The target is the flagellar protein FliT from Clostridium.

Target sequence: MNKELYNALKEYHKVNVNIINALNEERIDELDEILLKKDEIIKNINSIKYVSKEFNEISEELNLKTLEEEIKKISNSKKEYYKSQINKINKNKNANRSYSNLRSNIALEKFI

Starting binder sequence: SKKEIDKEILINIIGIIIFDQKIIKANFLLSNIYLKKETEKKIKSGDKDEEEAKALEKERKEIQKKLKEKADKLYAALEAERKEAEDKLAAV

Predicted structure:
Amino acid sequence: MNKELYNALKEYHKVNVNIINALNEERIDELDEILLKKDEIIKNINSIKYVSKEFNEISEELNLKTLEEEIKKISNSKKEYYKSQINKINKNKNANRSYSNLRSNIALEKFI
Amino acid sequence: SKKEIDKEILINIIGIIIFDQKIIKANFLLSNIYLKKETEKKIKSGDKDEEEAKALEKERKEIQKKLKEKADKLYAALEAERKEAEDKLAAV
Repeated sequence: MNKELYNALKEYHKVNVNIINALNEERIDELDEILLKKDEIIKNINSIKYVSKEFNEISEELNLKTLEEEIKKISNSKKEYYKSQINKINKNKNANRSYSNLRSNIALEKFI
Repeated sequence: SKKEIDKEILINIIGIIIFDQKIIKANFLLSNIYLKKETEKKIKSGDKDEEEAKALEKERKEIQKKLKEKADKLYAALEAERKEAEDKLAAV
């Protein structure tokens, strides 16, 4: 096992859990700091010597794809919620419909 | 107050849009390194000759180009949403 890669992907898992918690707990102002840490972890991963098999095995063990998909789902849900509140401010039902339709198409593209 | 609540909602969605933009860039960077390493493995383990190796590298570069185009498109759409939200925040 590539122990250096494993430790780095565990840190990647941990920072993604921190992002999920911040999103769920409405701590949006903390996201920039957590993302700086995630960027540092990704830079570390990119500097480690490994083959794709090692990465794939550890990623599967740590469910990293599931965490990334959950982050996208929560982020989209929070944006939809805030967009709904913004449209109440604007009192513009037609604009709200347009944004909803655009979001649905973009999200479908991400899953294909 | 209602004005302060409306302001907070706009600040929060701007923060999430910036977050989404940064995630797009981070994921693109990680996928580029992954694709490079996977292609290197195919060339090495498959005992590929020079012409076969060039074809695999070309395929990888085409995949990376398509991923970049998709990422840039999503990023640009988020940039437009960000600007709209920032304009609304300034108007509050």

All structures and binding outcomes described here are computed predictions, not experimental measurements.

What does K37R, in the binder's first helix, do to predicted binding?

Result: Predicted affinity is essentially unchanged. Like the lysine, Arg37 rests against target Tyr50, and it adds hydrogen bonds to the target backbone at Asn46 and Ile48. These bonds bring no evident benefit, and the starting binder remains the parent sequence.

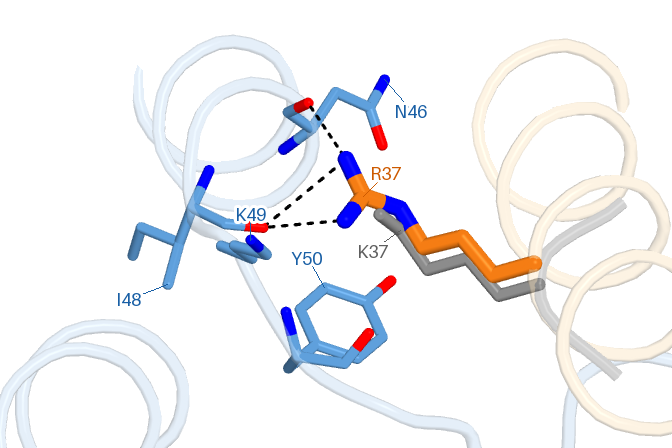
K37R beside target Asn46, Ile48 and Tyr50, with the old side chain gray, the new one orange and target residues blue. Each close-up shows one of several predicted models, with close polar atoms joined by dashes; the discussion ignores those that don't recur across predictions.

How does the double mutant I18R+D20W fare?

Result: It is strongly disfavored by the calculation and is dropped. In the parent sequence, Ile18 only grazes target Asp32, while Asp20 makes a hydrogen bond to target Ser75 and a salt bridge with Lys79. The mutant cannot be placed reliably on FliT. Burdening a polar site with a bulky ring may contribute, but the two replacements cannot be judged separately.

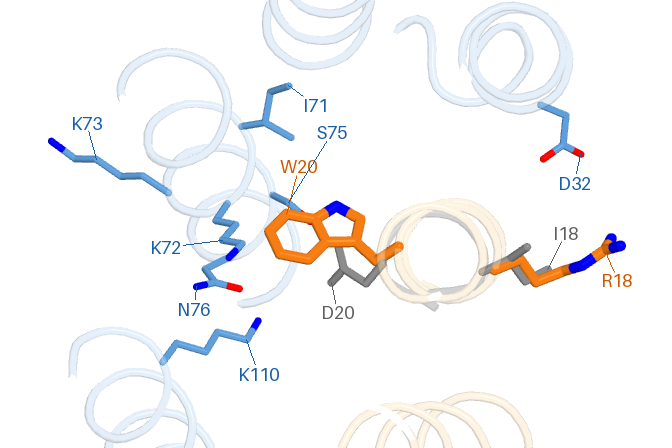
I18R+D20W laid onto the parent pose, near target residues including Asp32, Ser75 and Asn76.

What follows when D20Q exchanges the same aspartate for a longer, neutral amide?

Result: Predicted affinity is much higher. Binder Gln20 gives up the salt bridge but forms hydrogen bonds with target Ser75, Asn76 and Lys79. Its extra reach and its ability to both donate and accept hydrogen bonds probably suit this polar patch. Binder Asp6, Ile16 and Ile17 also gain contact with target Ile86, Ser75 and Lys79, respectively. This mutant becomes the parent sequence.

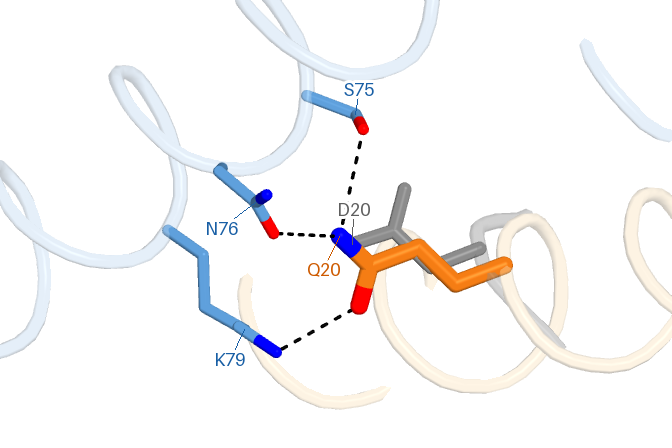
D20Q with target Ser75, Asn76 and Lys79.

What is the effect of I33S, which puts a small polar residue farther along the first helix?

Result: The replacement is predicted to impair binding severely, so Ile33 stays. The isoleucine packs against target Asn46, whereas serine hydrogen-bonds to it. The binder shifts, parting its Asn12 from target Ile28 and its Glu81 from target Lys83. In this background, a hydrogen bond seems a poor substitute for the larger side chain's packing.

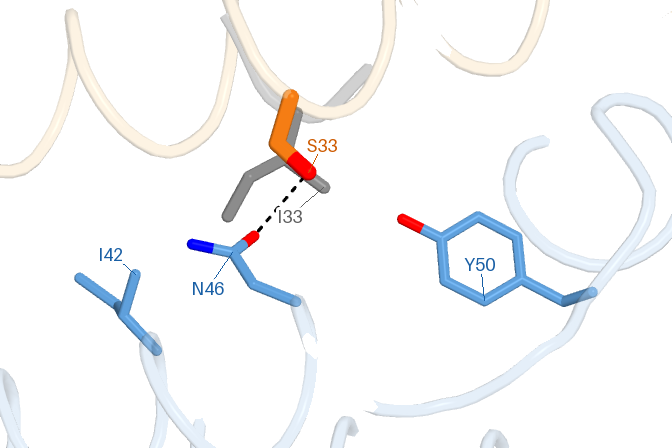
I33S with target Ile42, Asn46 and Tyr50.

How does K2I, near the binder's amino terminus, compare with the parent sequence?

Result: The modelled interaction is about as strong as before. Binder Lys2 lies against target Ile89, which isoleucine only brushes, and elsewhere binder Glu38 picks up contact with target Ser52. This tip of the helix appears to contribute little, and the replacement is not kept.

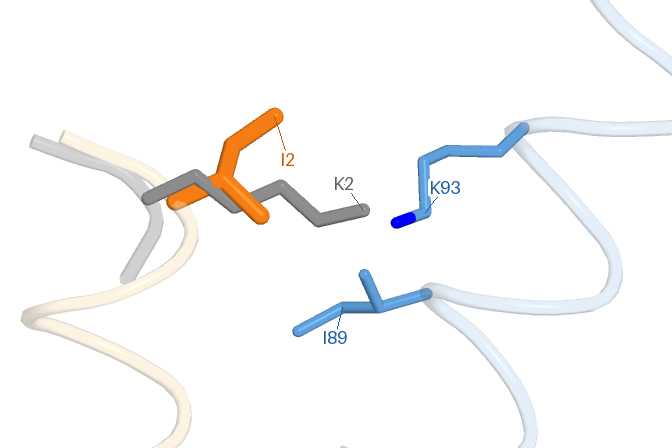
K2I near target Ile89 and Lys93.

What happens with Y34P?

Result: The modelled interaction gets far weaker, and Tyr34 is retained. This binder tyrosine packs against target Ser52, Phe55 and Asn56 and hydrogen-bonds to Asn56, while proline holds no lasting contact. The binder moves, and even its distant Asp6, Ile9 and Asn12 lose contacts. Proline lacks the backbone amide hydrogen that a helix relies on, so distortion may compound the loss of the aromatic ring.

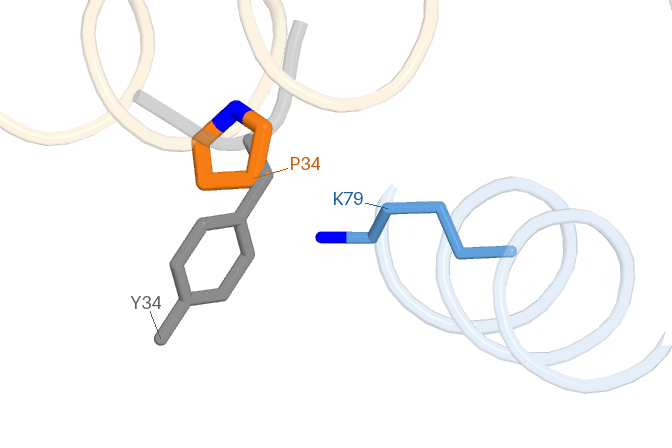
Y34P with target Lys79, the parent binder laid onto the mutant's pose.

How does the calculation treat I17R+K37V?

Result: The pair is heavily disfavored by the calculation and is set aside. Binder Ile17 leans on target Lys79, which Arg17 hardly reaches. Binder Lys37 touches target Tyr50 and bonds to the Ile48 backbone, whereas Val37 meets target Ser52 and Phe55 in a shifted pose. Repulsion between arginine and target Lys79, or valine's short reach, could be responsible, but neither replacement is tested alone.

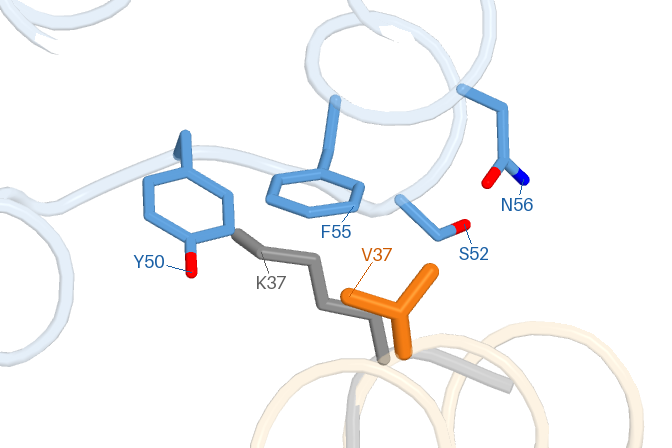
K37V with target Tyr50, Ser52, Phe55 and Asn56, the parent binder laid onto the mutant's pose.

What does F19R, midway along the first helix, do?

Result: Predicted affinity is lower, and the parent sequence stands. Binder Phe19 sits among target Ile19, Leu23, Leu31, Leu35, Ile71 and Ser75. Arginine keeps only Leu31 and Leu35 of that group and forms a salt bridge with target Asp32 as the pose shifts. The new charge pair apparently fails to repay the loss of packing in a largely hydrophobic pocket.

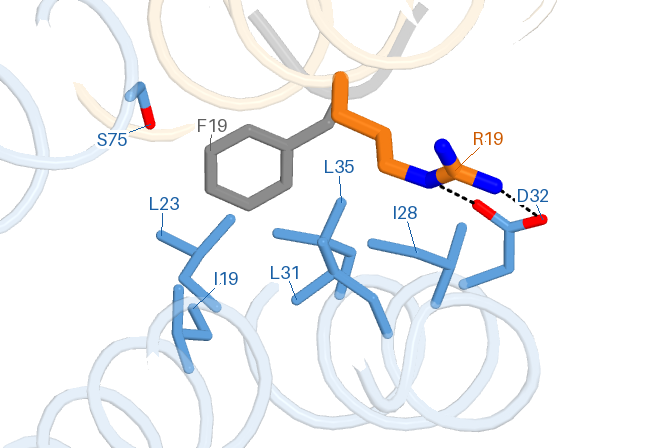
F19R among target residues including Ile19, Leu23, Leu31, Asp32 and Leu35.

How does Q20L, a nonpolar replacement of similar size, turn out?

Result: It is predicted to impair binding greatly, so Gln20 stays. Leucine's side chain cannot make glutamine's hydrogen bonds to target Ser75, Asn76 and Lys79, and no dependable bound arrangement emerges for the mutant. This suggests that the site needs polar groups as well as a side chain of suitable size.

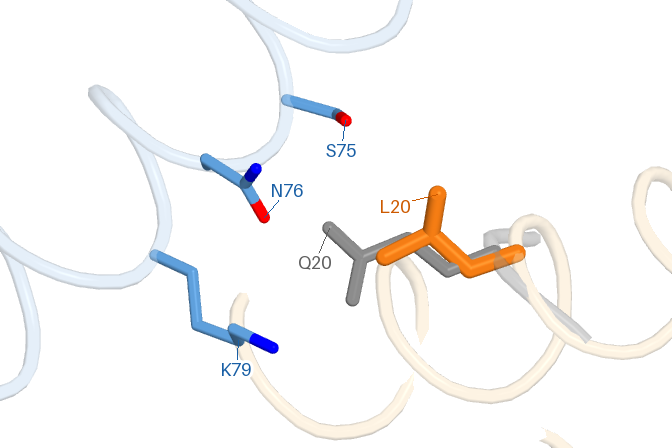
Q20L laid onto the parent pose, beside target Ser75, Asn76 and Lys79.

What comes of reversing a charge early in the first helix with D6K?

Result: The replacement is predicted to improve binding. Binder Asp6 rests on target Ile86, while Lys6 makes a hydrogen bond to target Asn90, plausibly because the longer side chain can reach it. The gain comes although binder Ile9, Ile17 and Glu81 lose contact with target Gln85, Lys79 and Lys83, respectively. The parent sequence now carries D6K+D20Q.

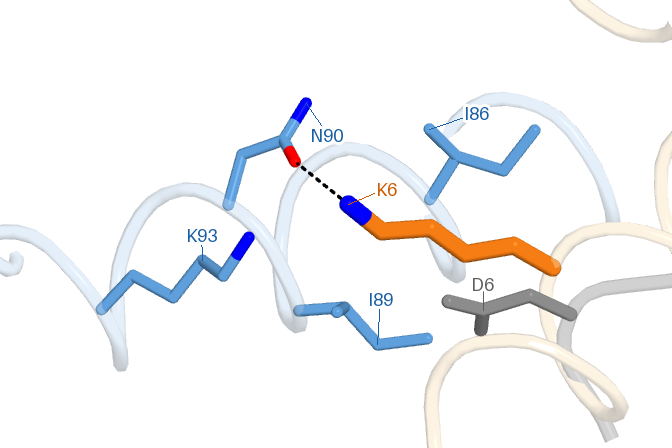
D6K with target Ile86, Ile89, Asn90 and Lys93.

Where does I16W+I33S leave predicted affinity?

Result: Predicted affinity stays about level, and the mutant is not adopted. Binder Trp16 keeps the isoleucine's contacts with target Ile28, Ser75, Lys78, Lys79 and Tyr82 and extends to Leu23 and Leu31. Binder Ser33 both touches and hydrogen-bonds to target Asn46. The pose shifts, and binder Gln20 loses its bond to target Ser75. Since I33S alone is strongly disfavored in an earlier parent sequence, the tryptophan's wider packing may be offsetting a cost, though I16W is not tested by itself.

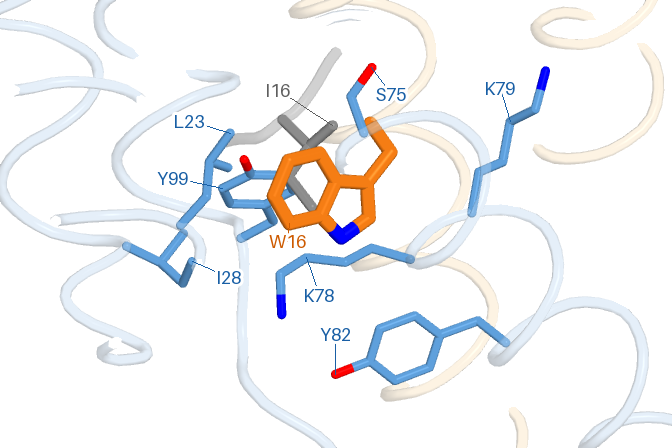
I16W among target residues including Leu23, Ile28, Lys78 and Tyr82.

What is the outcome of E38H, late in the first helix?

Result: Predicted affinity is much lower, so Glu38 is retained. The binder's glutamate lies against target Ser52, but histidine finds no stable partner. The binder shifts, and its Ile16 loses target Ser75 and Lys78. The small local contact does not readily explain so large an effect.

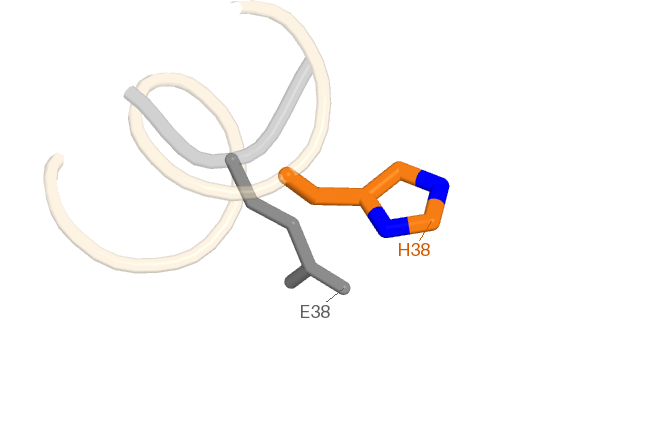
E38H with the parent binder laid onto the mutant's pose and no target residue close enough to draw.

How do the neighboring replacements K37Y+E38L perform together?

Result: The calculation strongly disfavors them, and neither is kept. In the parent sequence, Lys37 bonds to the backbone of target Ile48 and touches Tyr50, while binder Glu38 meets target Ser52. The mutant has no trustworthy pose from which to read new contacts. Because arginine is tolerated at binder position 37, a long, positively charged residue may matter there, but the loss of Glu38 could equally account for the result.

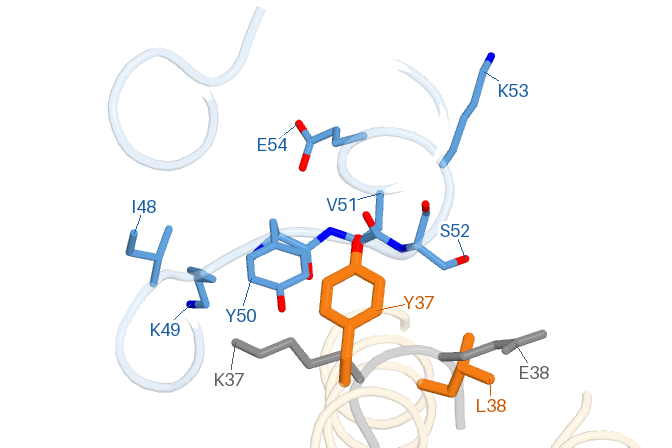
K37Y+E38L laid onto the parent pose, alongside target residues Ile48 through Glu54.

What happens when F19L trades an aromatic ring for a smaller aliphatic group?

Result: Predicted binding is little changed, and Phe19 stays in the parent sequence. The pose does move: binder Leu19 lies on target Tyr82, Gln85 and Ile86, away from the phenylalanine's pocket around Leu31 and Leu35. Binder Lys22 loses its salt bridge with target Asp32, and binder Tyr34 leaves target Phe55. Another hydrophobic surface seems to compensate, so the tie does not show that leucine fills the original pocket.

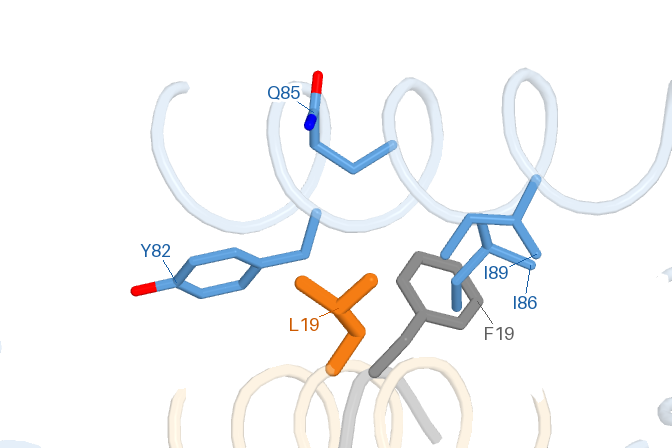
F19L with target Tyr82, Gln85, Ile86 and Ile89, the parent binder laid onto the mutant's pose.

What does L30F+E38L do to the modelled interaction?

Result: The modelled interaction gets much weaker, and the mutant is discarded. Binder Leu30 nestles against target Tyr12 and Ile42, whereas Phe30 meets target Lys72 in a displaced pose. Binder Leu38 keeps no steady hold where glutamate touches target Ser52, and binder Gln20 loses its bond to target Lys79. The ring may fit the leucine's site poorly, although every mutant so far that replaces Glu38 fares badly too.

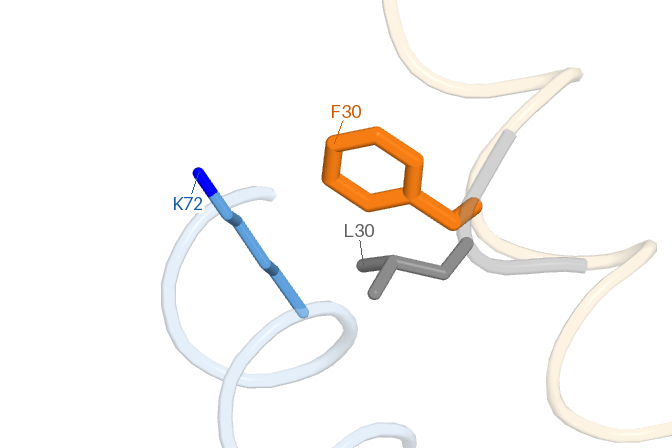
L30F with target Lys72, the parent binder laid onto the mutant's pose.

How does K41I, toward the far end of the first helix, fare?

Result: It is predicted to impair binding sharply and is not carried forward. Binder Lys41 only skims target Val51, but Ile41 packs against target Tyr12, with the binder docked differently. An added hydrophobic group may encourage this other arrangement, since losing the lysine's faint contact explains little.

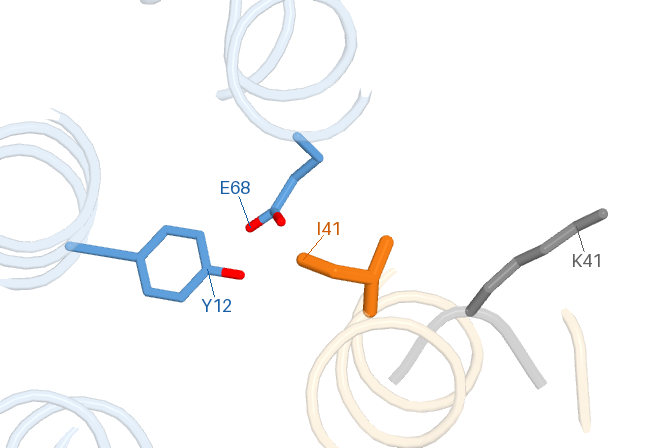
K41I with target Tyr12 and Glu68, the parent binder laid onto the mutant's pose.

What is the effect of Q20W as a single replacement?

Result: Predicted affinity is far lower, and the parent sequence keeps Gln20. Here the glutamine hydrogen-bonds to target Ser75 and Lys79. Tryptophan preserves the Ser75 bond and packs against target Ser75 and Asn76, but the Lys79 bond disappears, as does contact between binder Phe19 and target Leu23. Taken with aspartate and leucine, this suggests that a flexible, neutral amide fits the site best among the residues tried.

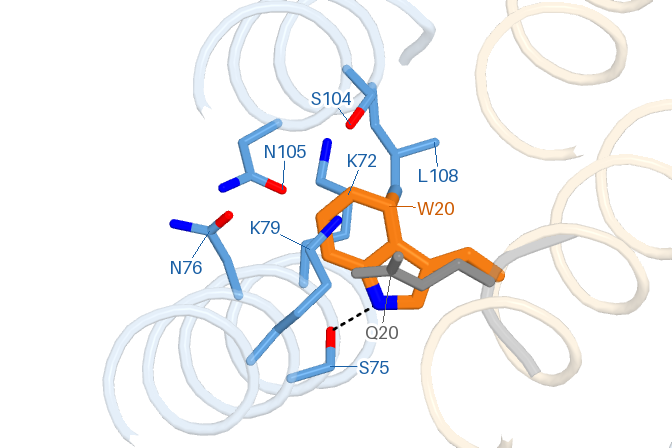
Q20W among target residues including Lys72, Ser75, Asn76 and Lys79.

How does I23N+K41D compare with the parent sequence?

Result: The modelled interaction gets stronger, and both replacements are kept. Binder Asn23 retains the isoleucine's contact with target Leu35 and turns simple packing against target Lys38 into a hydrogen bond. Binder Asp41 settles onto target Val51, which the lysine scarcely reaches, and hydrogen-bonds to the side chain and backbone of target Ser52. Binder Lys37 loses its bond to target Ile48 but gains contact with target Ser52. Both short polar residues seem well placed to accept hydrogen bonds, and neither can be credited alone.

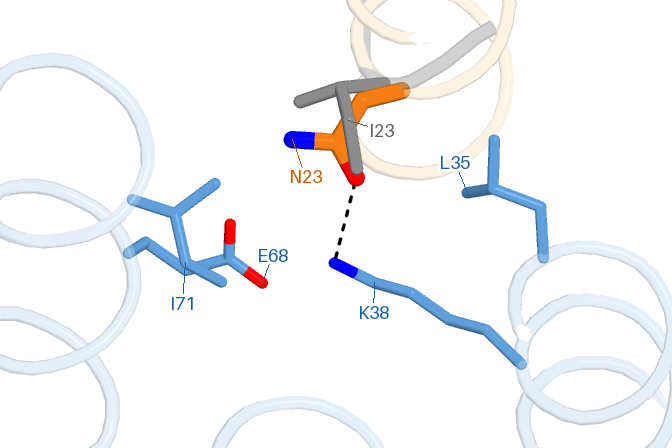
I23N with target Leu35, Lys38, Glu68 and Ile71.

The best design overall carries D6K+D20Q+I23N+K41D. Its predicted affinity is much higher than that of the starting binder, and its interface is modelled with confidence.

Final binder sequence: SKKEIKKEILINIIGIIIFQQKNIKANFLLSNIYLKKETEDKIKSGDKDEEEAKALEKERKEIQKKLKEKADKLYAALEAERKEAEDKLAAV

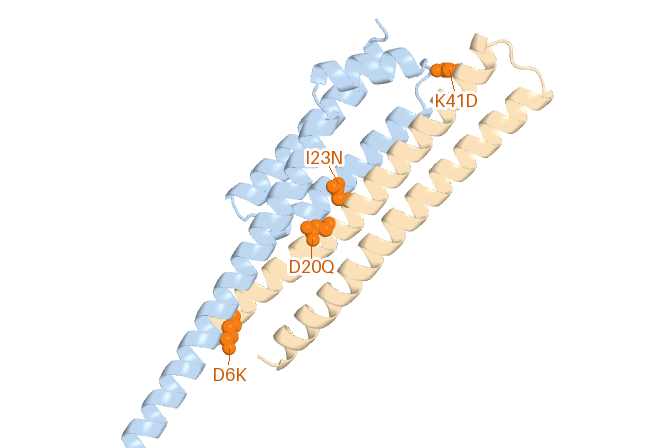
The whole final complex, with the target pale blue, the binder pale orange and the side chains that differ from the start as orange spheres.

Against FliT, the predictions favor a long helix that lays hydrophobic side chains along the target. Binder Ile9, Leu10, Ile13 and Ile16 cover the surface around target Tyr82 and Ile86, and binder Phe19 occupies the pocket lined by target Ile19, Leu31, Leu35 and Ile71. Farther along, binder Leu30, Ile33 and Tyr34 supply bulk against target Tyr12, Ile42, Asn46 and Phe55.

The predicted gains come with polar side chains that reach hydrogen-bonding partners. The clearest case is binder Gln20, facing target Ser75, Asn76 and Lys79. Binder Lys6 opposite target Asn90 is also favored, as is the pair Asn23 and Asp41 opposite target Lys38 and Ser52. Salt bridges join binder Lys22 to target Asp32, and Glu81 of the binder's second helix to target Lys79 and Lys83, though no mutant tests them directly.

The predictions argue against leucine or tryptophan at binder position 20, arginine at 19, serine alone at 33, proline at 34 and isoleucine at 41. Near the target's Tyr50 and Ser52, they favor keeping lysine or arginine at binder position 37 and glutamate at 38.